# Minibinder edits against ribosomal protein bS20

The target was small ribosomal subunit protein bS20 from the SAR202 cluster.

Target sequence: MPAAKARRQSVKNSQRNGSVRTATRTSIGKALRSVEGGDVDAATTSVGDAIRSIDLAVRKGLMHRNAAARRKSRISARLNKLQNA

Starting binder sequence: DPFDDAFDKAAKRLEKRLKKRGMSPVAVELVILLIEDFFDDVSPAAALALLRSLAAGGGPGAAPPDAADLSPEQRRQHRRYVRRLRRVIRRAQ

The predicted pose of the binder on its target:
Amino acid sequence: MPAAKARRQSVKNSQRNGSVRTATRTSIGKALRSVEGGDVDAATTSVGDAIRSIDLAVRKGLMHRNAAARRKSRISARLNKLQNA
Amino acid sequence: DPFDDAFDKAAKRLEKRLKKRGMSPVAVELVILLIEDFFDDVSPAAALALLRSLAAGGGPGAAPPDAADLSPEQRRQHRRYVRRLRRVIRRAQ
Repeated sequence: MPAAKARRQSVKNSQRNGSVRTATRTSIGKALRSVEGGDVDAATTSVGDAIRSIDLAVRKGLMHRNAAARRKSRISARLNKLQNA
Repeated sequence: DPFDDAFDKAAKRLEKRLKKRGMSPVAVELVILLIEDFFDDVSPAAALALLRSLAAGGGPGAAPPDAADLSPEQRRQHRRYVRRLRRVIRRAQ
């Protein structure tokens, strides 16, 4: 019984981690689509959401800080270009 | 730090190549994000090699340079990511 319970908890933790990774990818995609749409307010909100999701992934150990910095830099640069256009 | 620079340089080359072939900026970023997830799930060396191969016009199926060092789980993830990359690139064209 203890081994079966531990196995179920491991599967649940793996599924939760996958959901965080997927949610982060989804939020980044949403942010980039919002920037392409040209709506500065929507893009600002969506980029902020993506940055918070990336930072959460780092805190949970699901993303290396260098990978997070690259992702945040890419979406921030796109938002800045929209804001200054 | 030199790895980050190499990755960023290769990512810029890939972005330029994919945009020249008509891929939208969103689709390009999704490809790069998938390669960064591949970095986390498979290996940094495999991810950089893949990124460089794609930026040079190659396909995603090349064997990773550290294949002998990959765990069975990492090898499974490698195959999964190759299939996903092929699908994303094809559908975006």

Every structure and binding outcome described here came from prediction, and none was measured.

## The first two binder helices

In the E15→D mutant, the predicted bond with the target was about as strong as in the starting design, which remained the current lead. E15, on the binder's first helix, had only grazed target R78, so shortening it may have cost little. The mutant could not be placed reliably on the target, leaving that explanation uncertain.

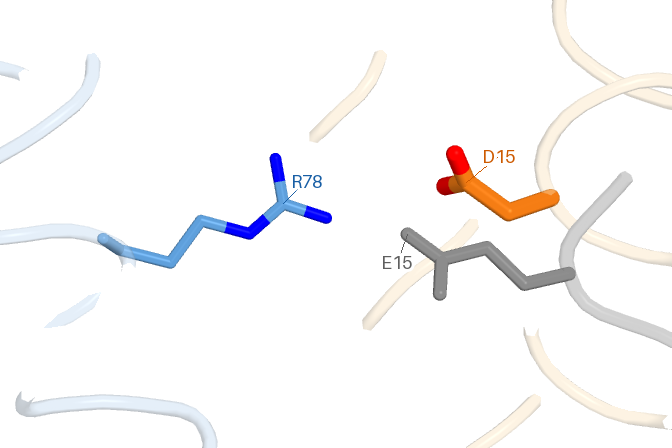
Binder edit E15→D near target R78, with the old side chain gray, the new one orange and target residues blue. Throughout, dashed lines are the polar contacts of just the one model drawn; the description keeps to bonds found in a majority of the models.

Predicted binding deteriorated after V26→Y and D37→Y, both on the second helix. V26 had rested against target L32 and E36, while D37 had formed salt bridges with target R25 and R71. No dependable pose emerged, and either added bulk or lost charge could have been responsible.

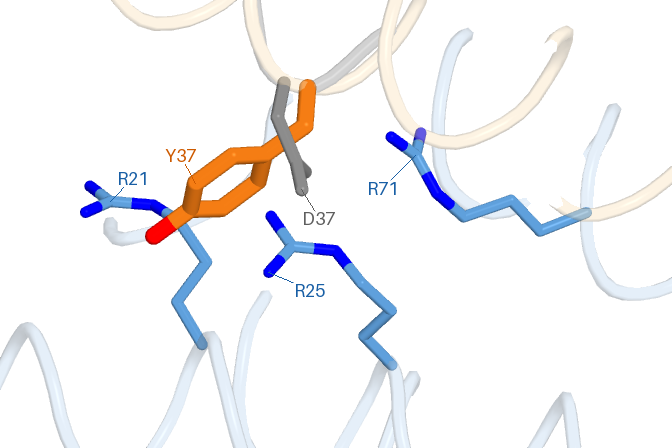
D37→Y overlaid on the earlier pose, with target R21, R25 and R71.

With F7→Y installed, the design was predicted to be a superior binder and became the current lead. F7, on the first helix, had made no steady target contact, whereas Y7 lay against target R70, perhaps because a hydroxyl-bearing ring suited those polar surroundings. Binder L33 also gained packing against target L32, and binder E36 gained packing against R70 and a backbone hydrogen bond with R71.

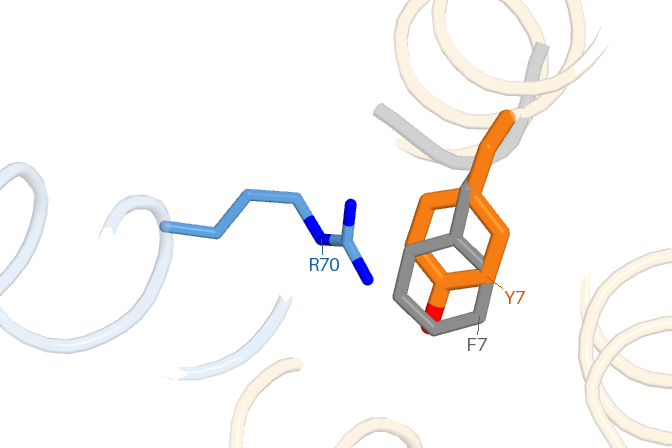
F7→Y beside target R70.

In the mutant combining I32→S and E36→M, the predicted bond was far weaker than in the current lead. Midway along the second helix, I32 had packed against target R74, and binder E36 had paired with R70 while contacting R71. The edits removed nonpolar surface and negative charge together, and without a reliable pose their effects could not be separated.

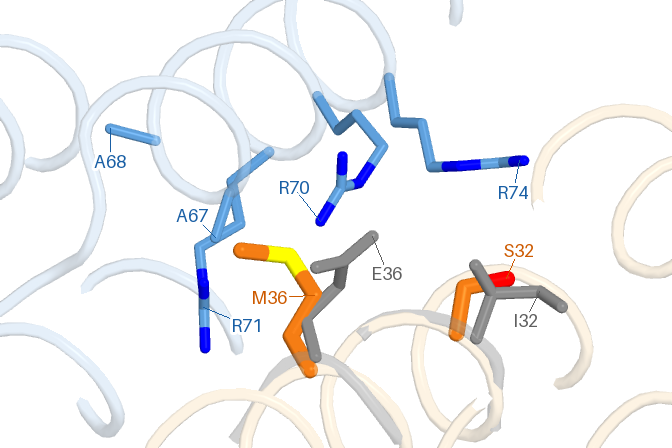
I32→S and E36→M overlaid on the earlier pose, with target A67, R70, R71 and R74.

Modelled binding improved greatly after D8→T and L33→N, and this mutant became the current lead. Position 8, on the first helix, only brushed target R70 before and after. L33, on the second, had packed against target I28, L32 and R71, which N33 touched only lightly. Binder D4 also lost a hydrogen bond to target N66, and binder E36 its packing against R70. These contacts did not explain the gain, and neither edit was tested alone.

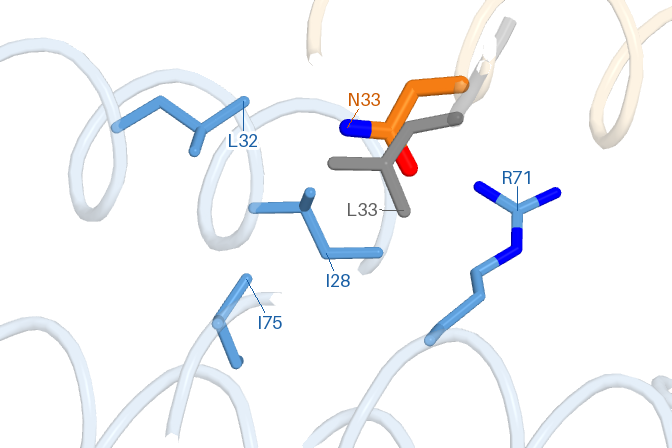
L33→N among target I28, L32, R71 and I75.

## The acidic face of the binder

With E36→R installed, the design was expected to be a far inferior binder. The binder's glutamate had formed a salt bridge with target R70 and a backbone hydrogen bond with R71. An arginine there would probably have been repelled by both, and no trustworthy pose was obtained.

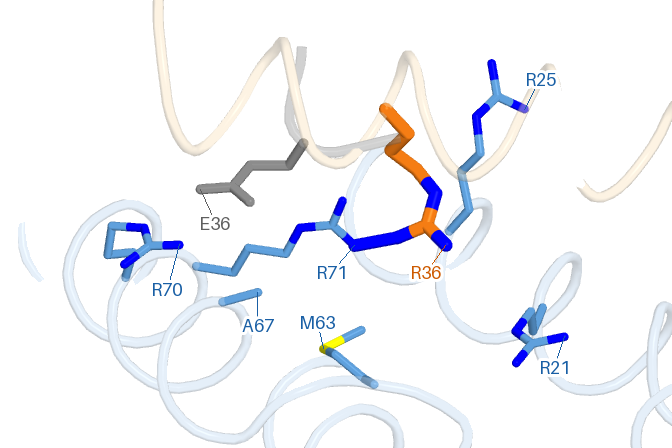
Binder E36→R near target A67, R70 and R71.

In the Y7→F and E29→D mutant, the computed bond was weaker than in the current lead. F7 still packed against target R70. On the second helix, D29 retained the glutamate's packing against target L32 and R78 and its salt bridge with R74, and added one with R78. The contacts thus offered no clear cause, although the loss agreed with the earlier advantage of tyrosine at position 7.

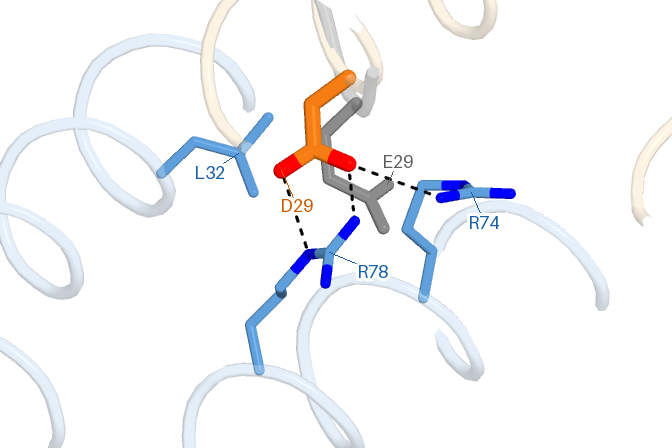
E29→D with target L32, R74 and R78.

Predicted binding deteriorated sharply after D40→V. D40, late in the second helix, had formed salt bridges with target R25 and R71. Valine could offer these arginines neither charge nor hydrogen bonds, which may explain why the mutant found no convincing pose.

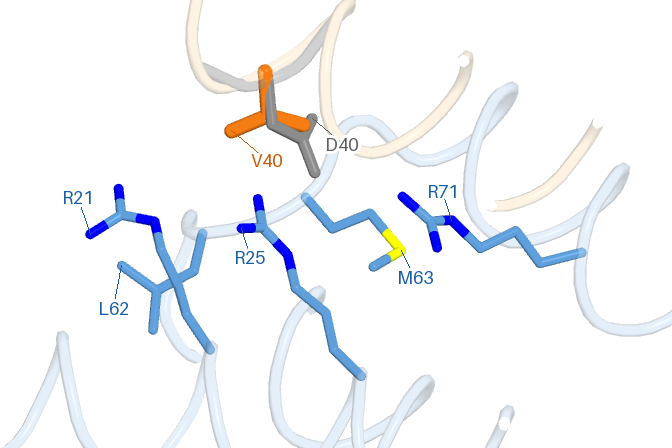
D40→V overlaid on the earlier pose, with target R21, R25, M63 and R71.

With E29→K installed, the design was predicted to be a much poorer binder. Lysine put a positive charge where glutamate had paired with target R74 and lain against R78. Repulsion was the likely cause, though the complex could not be modelled with confidence.

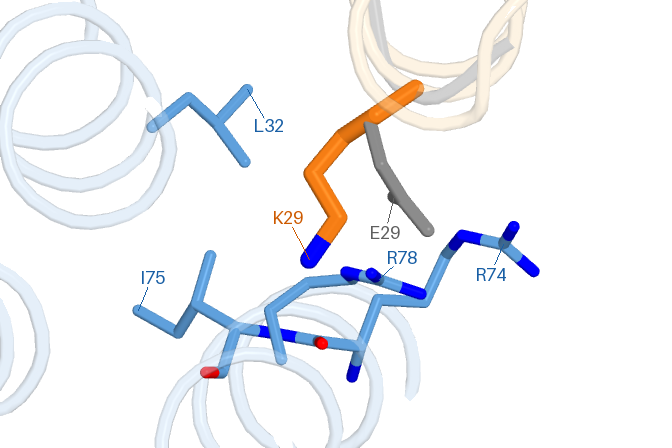
E29→K overlaid on the earlier pose, with target L32, R74 and R78.

In the mutant carrying E15→V and E29→L, the modelled bond was far weaker than in the current lead. Both glutamates had formed salt bridges with target R74 in that lead. V15 made no steady contact, while L29 packed against target L32, R74 and R78. Binder E36 picked up a salt bridge with R74, but this and the leucine packing apparently could not replace the lost acids.

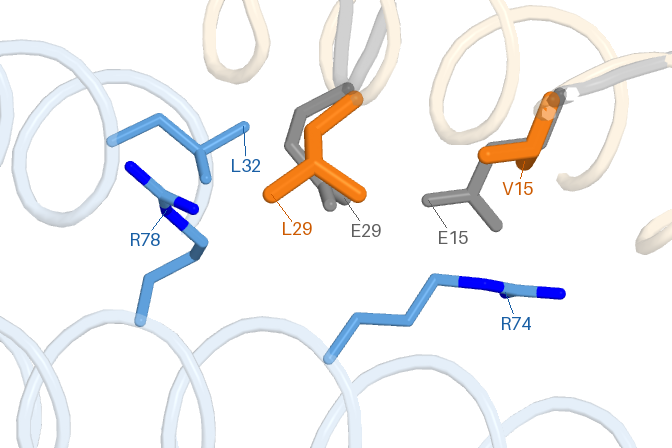
E15→V and E29→L with target L32, R74 and R78.

Computed binding deteriorated greatly after E15→Q alone. Glutamine, similar in size but uncharged, merely grazed target R74 where glutamate had formed a salt bridge. This suggested that charge mattered at position 15, consistent with the earlier tolerance of aspartate.

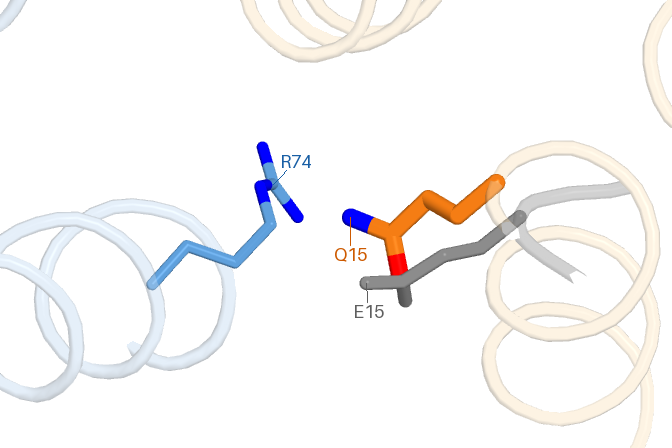
E15→Q beside target R74.

## The region around target R25 and R71

With N33→L and D37→E installed, the design was expected to be a far inferior binder. The restored leucine packed against target I28, and binder D4 regained its hydrogen bond to N66. E37 kept the salt bridge with target R25 but lost that with R71. The longer acid may have fitted poorly between the arginines, or undoing L33→N may have been costly.

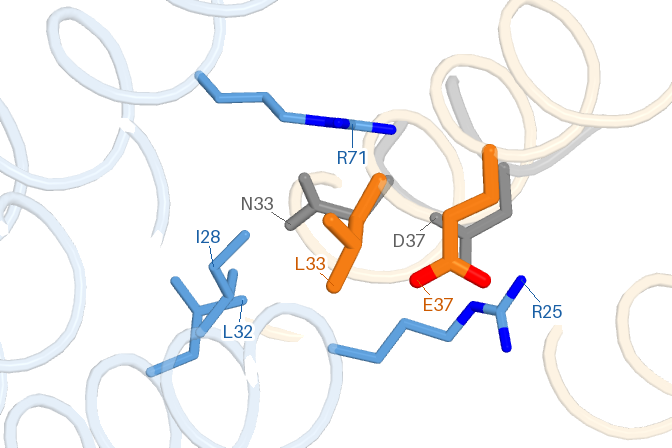
N33→L and D37→E with target R25, I28, L32 and R71.

In the D37→S mutant, the predicted bond was about as strong as in the current lead, which was retained. Serine replaced the salt bridges to target R25 and R71 with hydrogen bonds. Binder D4 gained a hydrogen bond to target N66, L30 packed against L32 and N33 against I28, while binder E36 lost its backbone bond with R71. A short polar side chain therefore seemed sufficient at position 37.

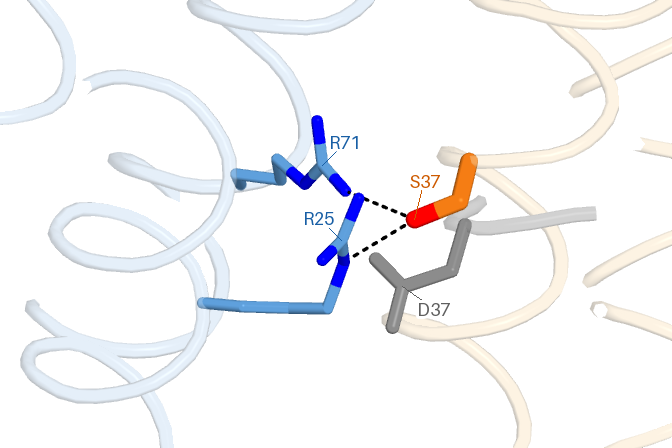
D37→S with target R25 and R71.

Modelled binding deteriorated sharply after E29→V and D40→E, and no reliable pose was found. Valine removed the acid that had paired with target R74, while glutamate lengthened the one that had paired with R25 and R71. The other mutants lacking an acid at position 29 made valine a plausible cause, but it was not isolated.

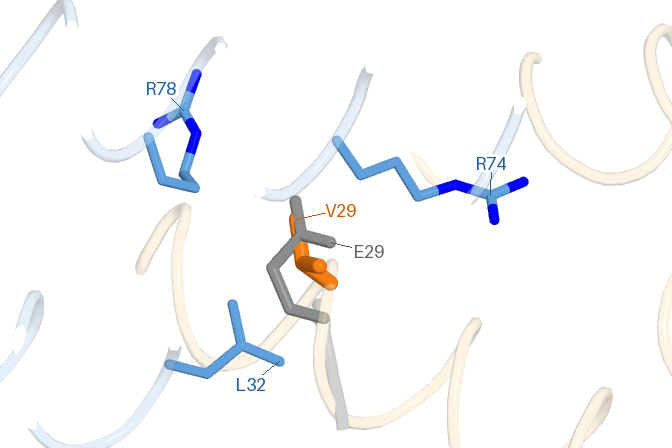
E29→V near target L32, R74 and R78.

With L30→Y and D40→E installed, the design was predicted to be a far superior binder and became the current lead. Position 30, on the second helix, had no steady target contact as either residue. E40 left R25 and R71 for a target loop, packing against M63 and H64 and hydrogen bonding to the backbone and side chain of H64. Binder E36 lost its backbone bond with R71. The longer reach of E40 plausibly helped, and cast further suspicion on V29 in the preceding mutant, although a contribution from Y30 could not be excluded.

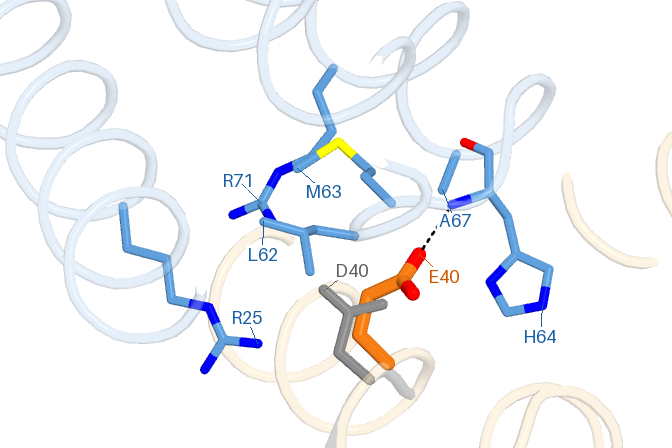
D40→E with target R25, M63, H64 and R71.

## The centre and edges of the interface

In the N33→Q and E36→Y mutant, the computed bond was far weaker than in the current lead. N33 had lightly touched target I28, L32 and R71, and binder E36 had paired with R70. Both replacements were larger, so crowding or lost charge might have accounted for the lack of a dependable pose.

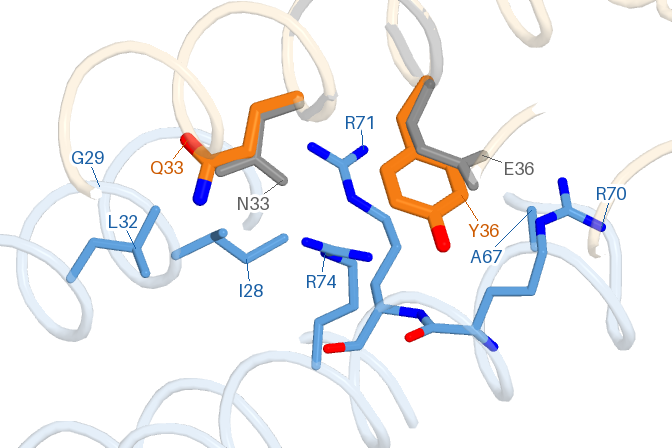
N33→Q and E36→Y overlaid on the earlier pose, with target I28, L32, R70 and R71.

Predicted binding deteriorated greatly after D4→S and V26→N. D4, early in the first helix, had packed against target N66 and formed a salt bridge with R70, while V26 had rested on target E36. Losing either the charge or the nonpolar contact could have mattered, and the mutant's placement was too uncertain to distinguish them.

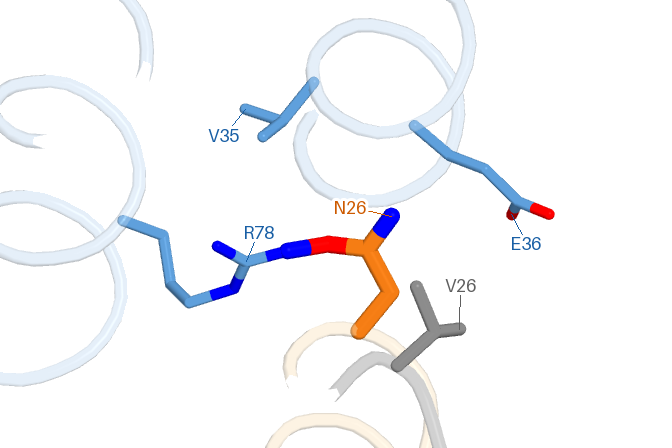
V26→N near target V35, E36 and R78.

With E36→L installed, the design was expected to be a much poorer binder, and it had no reliable pose. Leucine might have preserved packing against target R71 but could not form the salt bridge with R70. Together with the arginine, methionine and tyrosine mutants, this pointed to a need for negative charge at binder position 36.

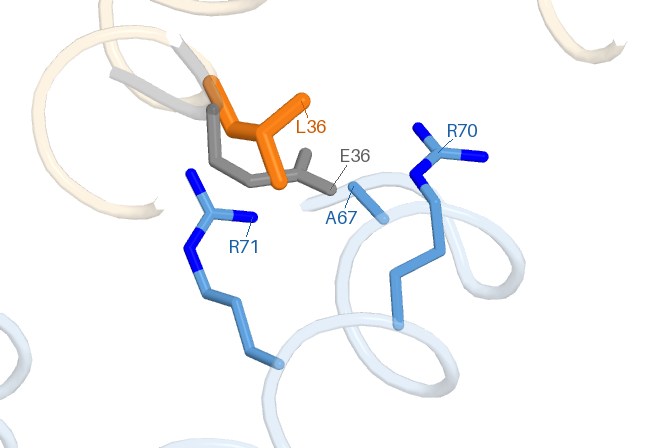
Binder E36→L with target A67, R70 and R71.

In the Y81→K mutant, the predicted bond was far weaker than in the current lead. Y81, on the fourth helix, had only brushed target R25, but lysine brought a like charge close to it. Hydrogen bonds from binder D1 to target N66 and from E40 to H64 were also lost, suggesting that repulsion had disturbed the wider interface.

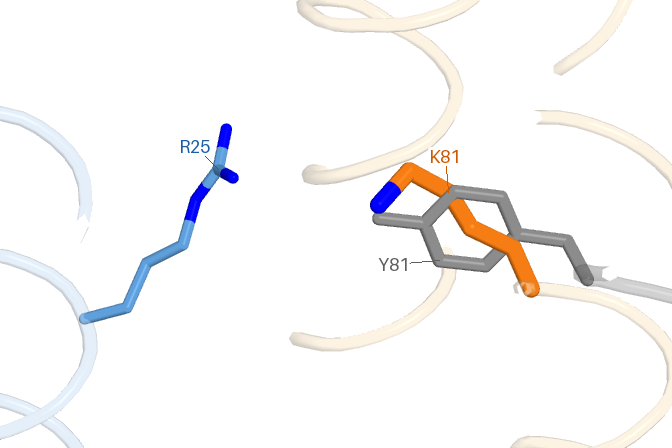
Y81→K beside target R25.

## What the target favored

The best design carried F7→Y, D8→T, L30→Y, L33→N and D40→E. It had a confidently modelled interface and was predicted to bind far better than the starting design.

Final binder sequence: DPFDDAYTKAAKRLEKRLKKRGMSPVAVEYVINLIEDFFEDVSPAAALALLRSLAAGGGPGAAPPDAADLSPEQRRQHRRYVRRLRRVIRRAQ

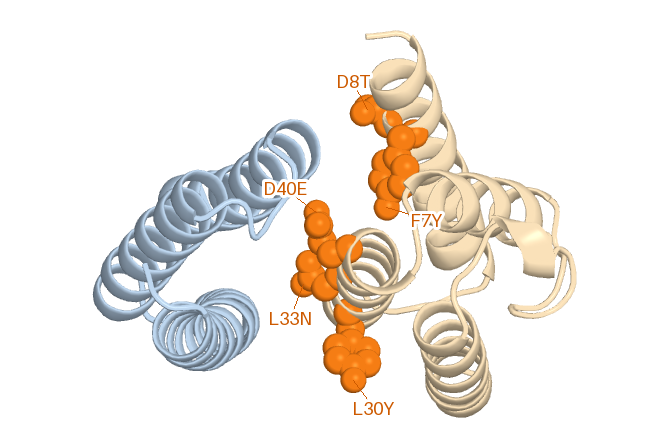
The final complex, with the target pale blue, the binder pale orange and side chains that differ from the start as orange spheres.

The predictions favored an acidic binder face against the target's arginines. Binder E15 and E29 paired with R74, D4 and E36 with R70, D37 with R25 and R71, and D41 with R25. Single edits supported acids most directly at positions 15, 29 and 36. Position 37 accepted a short polar residue, either aspartate or serine, while the best design used glutamate at position 40 to reach target M63 and H64.

Around these charges, the models favored tyrosine at binder position 7 against R70, and retained nonpolar packing by V26 on target E36, I32 on R74 and F39 on H64 and A67. T8, Y30 and N33 entered only through paired edits, so their individual value remained uncertain. The predictions argued against positive charge at binder positions 29, 36 and 81, and against exchanging the arginine-facing acids for hydrophobic side chains.